# A nanobody at a methionine-bearing loop of a redoxin domain

A methionine in a surface loop marks this site on a redoxin domain-containing protein from a Bacteroidota bacterium. Its flexible, nonpolar side chain lies against the binder, a nanobody, with short target strands and a helical glutamine and lysine nearby.

Target sequence: MKMSLITIVLSMIMFFGSTAQNTLGEIPNFILFNPDNTVFTNRNLAADRASLFVFFDVTCDHCQHAVSILSTRSKECEKLDIYLISLDNIASVNDFINKYGKDLVNRKNVIVLQDLMNQFIKNFKPNKYPSVYLYSPEKKLILHDEEDLDLEKLFTIISASKK

Starting nanobody: QVQLQESGGGLVQAGGSLRLTCALSERTSSNLFLGWFRQPPGKEREFVASLDWSDGDTHYTDSVKGRFTISRDNAENTLYLQMNSLKTEDTAVYYCAAVPLSFRRGEQKKLYWGQGTQVTVSS

Computed backbone of the complex, before any changes:
Amino acid sequence: MKMSLITIVLSMIMFFGSTAQNTLGEIPNFILFNPDNTVFTNRNLAADRASLFVFFDVTCDHCQHAVSILSTRSKECEKLDIYLISLDNIASVNDFINKYGKDLVNRKNVIVLQDLMNQFIKNFKPNKYPSVYLYSPEKKLILHDEEDLDLEKLFTIISASKK
Amino acid sequence: QVQLQESGGGLVQAGGSLRLTCALSERTSSNLFLGWFRQPPGKEREFVASLDWSDGDTHYTDSVKGRFTISRDNAENTLYLQMNSLKTEDTAVYYCAAVPLSFRRGEQKKLYWGQGTQVTVSS
Repeated sequence: MKMSLITIVLSMIMFFGSTAQNTLGEIPNFILFNPDNTVFTNRNLAADRASLFVFFDVTCDHCQHAVSILSTRSKECEKLDIYLISLDNIASVNDFINKYGKDLVNRKNVIVLQDLMNQFIKNFKPNKYPSVYLYSPEKKLILHDEEDLDLEKLFTIISASKK
Repeated sequence: QVQLQESGGGLVQAGGSLRLTCALSERTSSNLFLGWFRQPPGKEREFVASLDWSDGDTHYTDSVKGRFTISRDNAENTLYLQMNSLKTEDTAVYYCAAVPLSFRRGEQKKLYWGQGTQVTVSS
């Protein structure tokens, strides 16, 4: 199937979705940490998979809702990698995910990362919690969303790309 | 393996200055991402400042911007934290931290910590 019409539609949606999306077009460099304090950088991203970055805080009600939606709809996300990123300590993050994201626990495509050195904040520049970034396998920004509490735009894009 | 040793802590009057030093293991030629963290009494360790060794890029937590300066000396393999206009809330154990970014030398790509140095700011 040629990519002409679907690619054009996705590009137009990205252009009209947020004024900030084009200025952040490529995934920023980052240094994040796995729960065992080993490093996770851009080189750890899979080259052939889309990446969903979810920046959250364990005390944020909207974050609870977003993670619960991702959990409930986790089977729709099997072809992308989900990075759950927080400034919070790992014990609090684990409690949060076990409570609100139970269907995300132990999935191979779901990775928990800590922003111990504020590199996500510095480089991605989120404005509020939760902050959701979807990147293509080519590491180009498809969606940055901080306003859609039900993640409807995200799942519309995910559904369209399965075709 | 990277080794970190902090020094320069002590007791200082509010409004005063201190310079913390972090000695890195000798002859490490790795590209490093470096930082200072602090642990206030009864609180969790928190980020203070970072420096990317490769391009000198820095970042500061909001509470120290304009008062603290992170810097390096390549020849001495040393990281510094210049702390000016100190406040009592700056009282903490300060830790140097390093992340080796080199794909050589057999070092694990993880966060390495020093043992810490105490900074006490009196009113």

All structures and binding outcomes here are computational estimates, and none has been measured. Numbering is sequential along each chain and follows no antibody scheme.

At the start, the binder's F33, F37 and F47 gather around target M117. Its CDR3 loop pairs backbone to backbone with target N37 and V39, and its D57 forms a salt bridge with target K122. Each mutant is made from, and compared with, the best design so far.

## S50L

For S50L, the predicted call is a large loss of binding. Binder S50, in CDR2, only grazes target M117 and Q119. Leucine might seem a natural partner for methionine, but the mutant cannot be placed reliably on the target. There may be too little room for a branched, nonpolar group, and the serine stays.

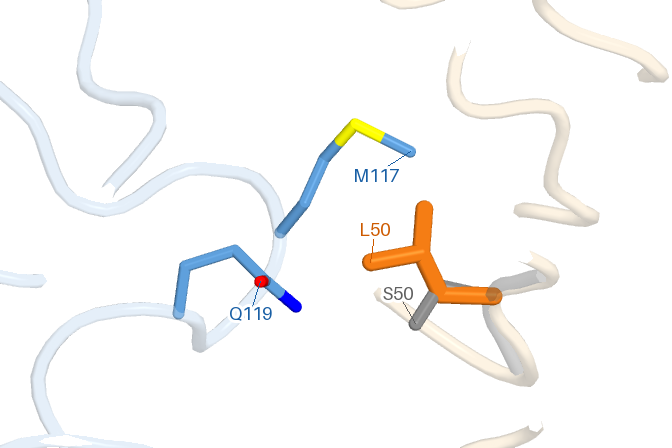
S50L overlaid on the earlier pose near target M117 and Q119, with the old side chain gray, the new one orange and target residues blue. Throughout, dashed lines are the polar contacts of just the one model drawn; the description keeps to bonds found in a majority of the models.

## F33Q

F33Q is expected to weaken the complex. The binder's F33, in CDR1, spreads its ring across target I31, M117 and Q119, whereas glutamine keeps only the contact with I31. A new salt bridge between binder D52 and target K122 apparently cannot make up for the lost nonpolar cover, so the swap is dropped.

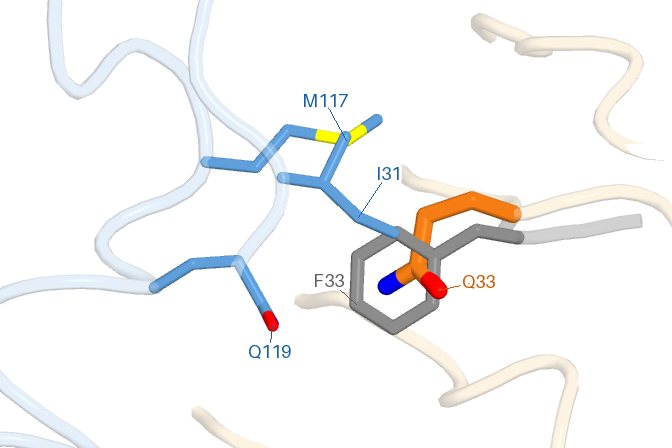
F33Q with target I31, M117 and Q119.

## F33P and S50D

Together, F33P and S50D render the binder far less potent in the prediction, and its position on the target becomes uncertain. Proline removes the ring that covers target I31, M117 and Q119, while aspartate brings a charge close to the methionine. Either could be costly, and neither is kept.

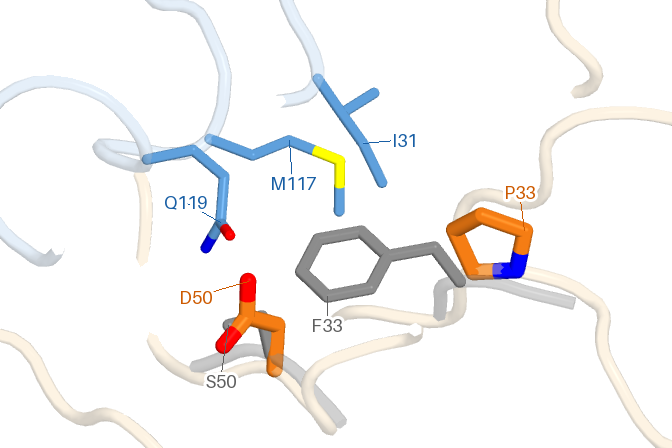
F33P and S50D overlaid on the earlier pose, with target I31, M117 and Q119.

## L111V

With L111V, the modelled binder holds the target much less firmly. Binder L111, in CDR3, rests against target F33 and makes a backbone hydrogen bond with target N37. Valine has the same backbone groups but a shorter reach, and no dependable complex emerges. The fit of the side chain probably matters here, and leucine is retained.

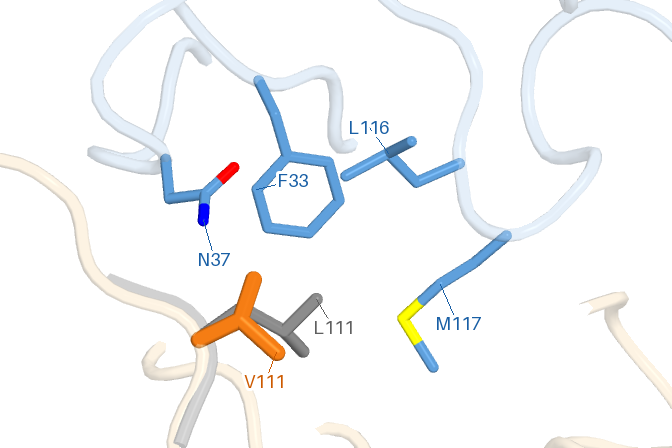
L111V overlaid on the earlier pose, with target F33, N37, L116 and M117.

## D57E and K110T

Following D57E and K110T, predicted affinity falls steeply, with no trustworthy binding arrangement. Glutamate preserves the charge that binder D57 offers target K122 but carries it one carbon farther out. Threonine shortens the CDR3 side chain that leans on target T38. The two effects cannot be separated, and both swaps are discarded.

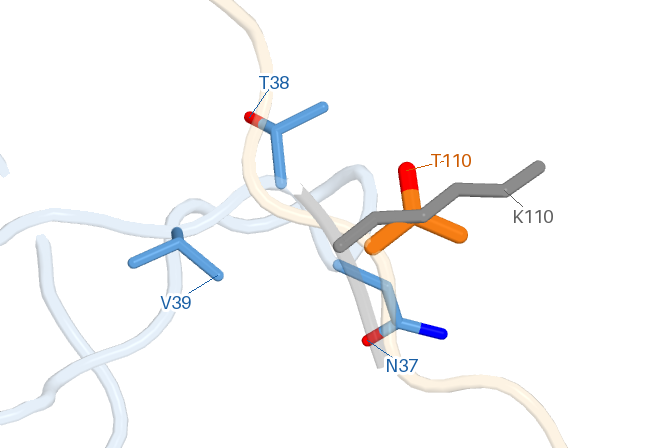
K110T overlaid on the earlier pose, with target N37, T38 and V39.

## V99A and L101F

The prediction for V99A with L101F is sharply reduced binding. In CDR3, V99 touches target F33 and V39, and L101 touches target I31. Alanine could leave a gap and phenylalanine could crowd its neighbours, but the mutant's placement is too uncertain to tell. The original pair remains.

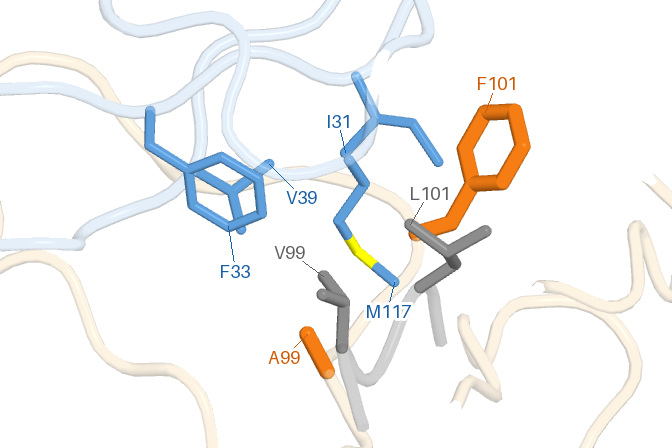
V99A and L101F overlaid on the earlier pose, with target I31, F33, V39 and M117.

## L34V

L34V is expected to strengthen the complex, and the mutant becomes the best design so far. This CDR1 position only brushes target M117, as leucine or as valine, so its contacts do not explain the gain. The smaller side chain may let nearby binder residues settle differently.

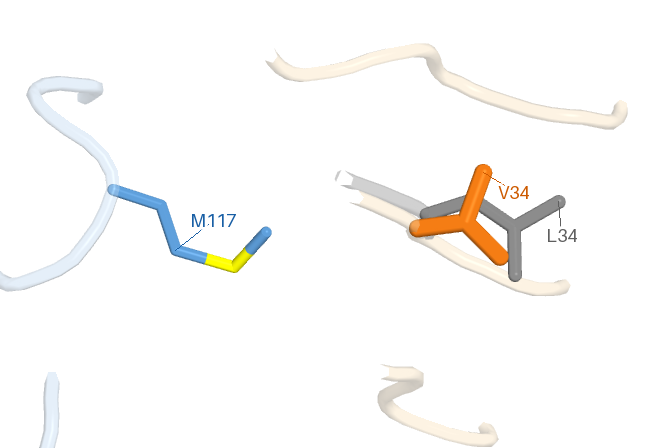
L34V with target M117.

## S50L in the V34 background

S50L again renders the binder far less potent in the model, with no reliable docking. In the design carrying V34, binder S50 makes a hydrogen bond to target Q119, which leucine's side chain cannot do. Since the swap also fares badly where that bond is absent, bulk is a likely part of the problem. Serine stays.

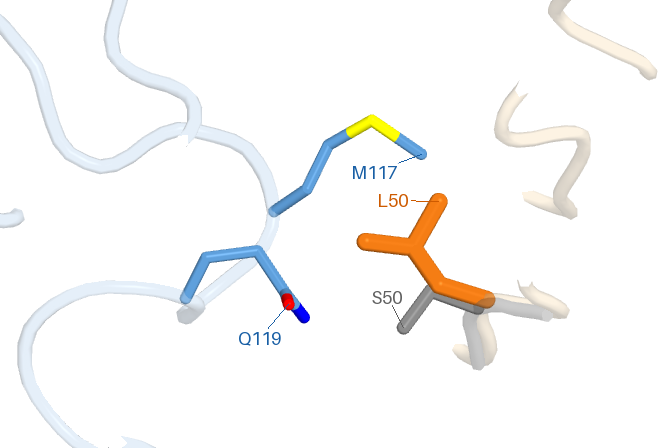
S50L overlaid on the earlier pose, with target M117 and Q119.

## F33M and D57T

With F33M and D57T, the binder is predicted to grip much more loosely, and its orientation is unresolved. Methionine is nonpolar but lacks the flat face that binder F33 presents to target I31, M117 and Q119. Threonine cannot form a salt bridge with target K122. The loss could come from either swap or both, and the pair is set aside.

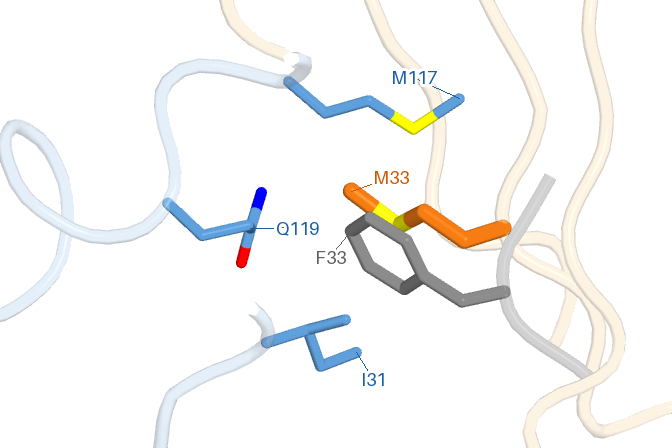
F33M with target I31, M117 and Q119.

## F103Y

Predicted affinity is essentially maintained after F103Y. Binder F103, in CDR3, has no consistent contact with the target, and tyrosine makes only a glancing one with target R43. The added hydroxyl seems to find little to do, so the best design so far keeps phenylalanine.

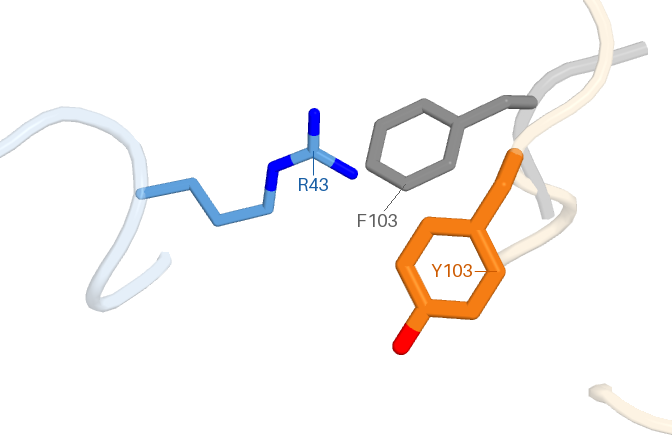
F103Y with target R43.

## V34T and S50P

For V34T with S50P, the computed verdict is a large drop in binding, without a credible complex. Threonine puts a hydroxyl where binder V34 skims target M117. Proline removes the hydroxyl that binder S50 offers target Q119 and also constrains the backbone. Neither swap is isolated here, and neither is carried forward.

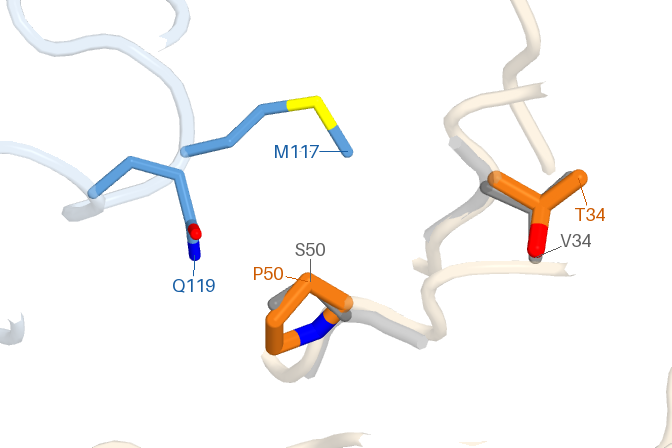
S50P and V34T overlaid on the earlier pose, with target M117 and Q119.

## Q108R and K109P

Q108R and K109P together are expected to strengthen the complex, and both enter the best design so far. Binder Q108 has no lasting target contact, whereas arginine lies against target T38. Proline at 109 keeps both the backbone hydrogen bond and the close fit that lysine has with target V39.

Proline has no backbone NH, so that bond presumably uses its carbonyl oxygen. Its ring may steady CDR3 while arginine extends the interface, but the credit belongs to the pair.

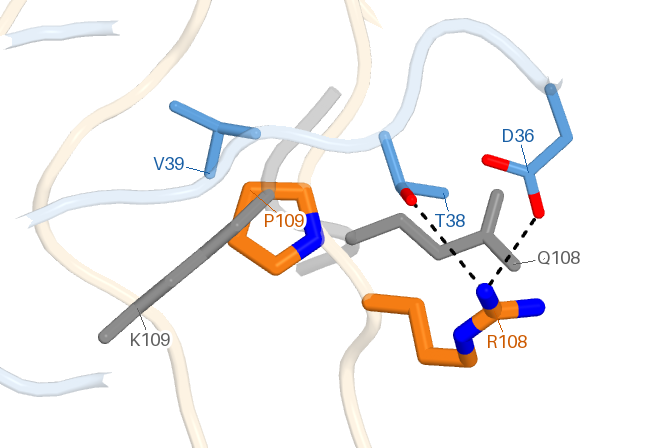
K109P and Q108R with target D36, T38 and V39.

## L111F

L111F renders the binder much less potent in the prediction, leaving no well-defined complex. Binder L111 now touches target M117 as well as target F33, and retains its backbone bond with target N37. With both the smaller valine and the larger phenylalanine faring badly, this spot appears to select for shape as well as nonpolar character. Leucine stays.

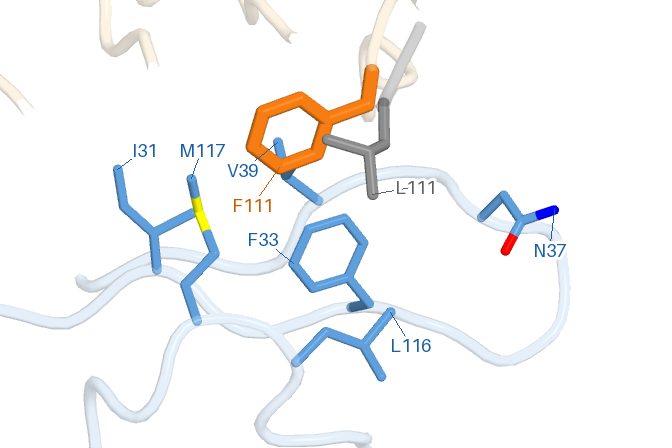
L111F with target I31, F33, N37, V39, L116 and M117.

## P100N

With P100N, the modelled binder holds the target more firmly, and the mutant becomes the best design so far. Neither proline nor asparagine at this CDR3 position makes steady contact with the target. The differences appear elsewhere: binder S50 now nestles against target M117, and the backbone of binder F103 forms a hydrogen bond to target R43. Removing proline's constraint may let the loop adjust to the surface.

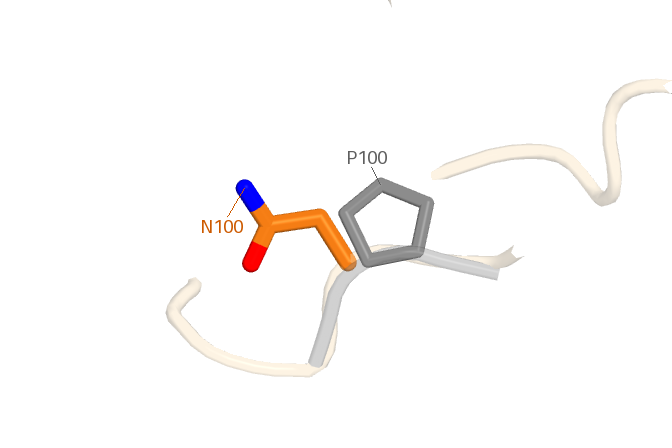
P100N, with no target residue close enough to be drawn.

## S50R and D57L

Following S50R and D57L, predicted affinity decreases greatly, and the pair is rejected. Arginine still touches target M117 and Q119 and makes a hydrogen bond to the M117 backbone. However, it gives up serine's bond to Q119 and brings a positive charge close to target K122. Leucine at 57 loses the salt bridge to that lysine and finds no steady partner. Trading attraction for repulsion near K122 is a plausible cause, though each swap's share is unknown.

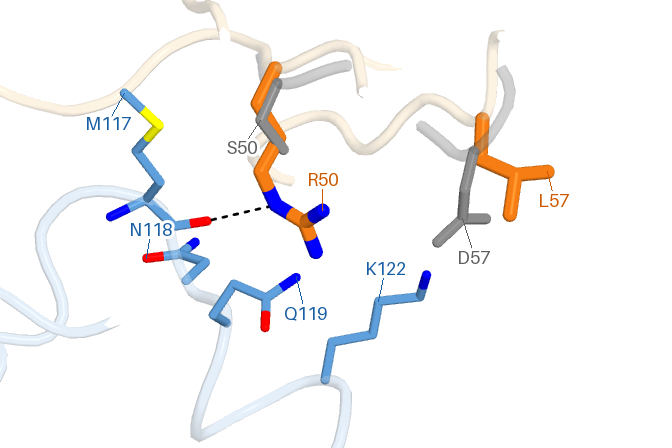
S50R and D57L with target M117, N118, Q119 and K122.

## The resulting nanobody

The best design overall carries L34V, P100N, Q108R and K109P. It is predicted to bind far better than the start, with a confidently modelled interface. In this complex, binder R108 also forms a salt bridge with target D36 and a hydrogen bond to target T38.

Final sequence: QVQLQESGGGLVQAGGSLRLTCALSERTSSNLFVGWFRQPPGKEREFVASLDWSDGDTHYTDSVKGRFTISRDNAENTLYLQMNSLKTEDTAVYYCAAVNLSFRRGERPKLYWGQGTQVTVSS

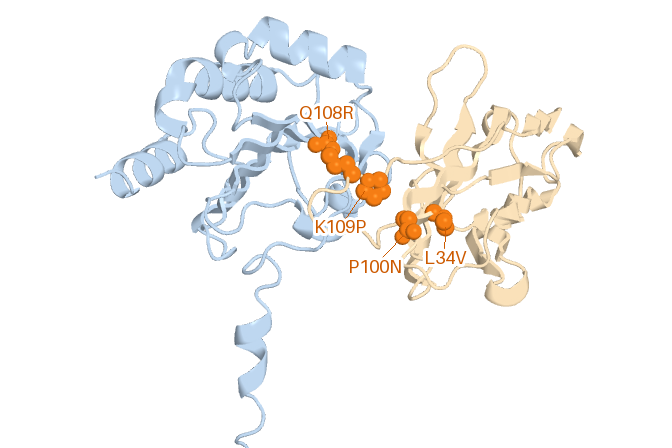
The whole final complex, with the target pale blue, the binder pale orange and side chains that differ from the start as orange spheres.

## What this target wants from a binder

The predictions favor a closely fitted nonpolar surface around target M117, I31, F33 and V39. On the binder, that means an aromatic ring at 33 and leucine at 111, accompanied by V99, L101 and the framework rings F37 and F47, the last two never varied. Position 50 is best served by a small serine that can bond to target Q119.

They also favor keeping CDR3 paired with the backbone of target N37 and V39, with R108 and P109 together along that edge. Aspartate at binder 57 complements target K122, though it is only ever changed alongside another residue. Valine at binder 34 and asparagine at 100 help, apparently indirectly.

The changes to avoid, on these predictions, are added bulk at binder 50, loss of the ring at 33, a smaller or larger side chain at 111 and, more tentatively, positive charge beside target K122.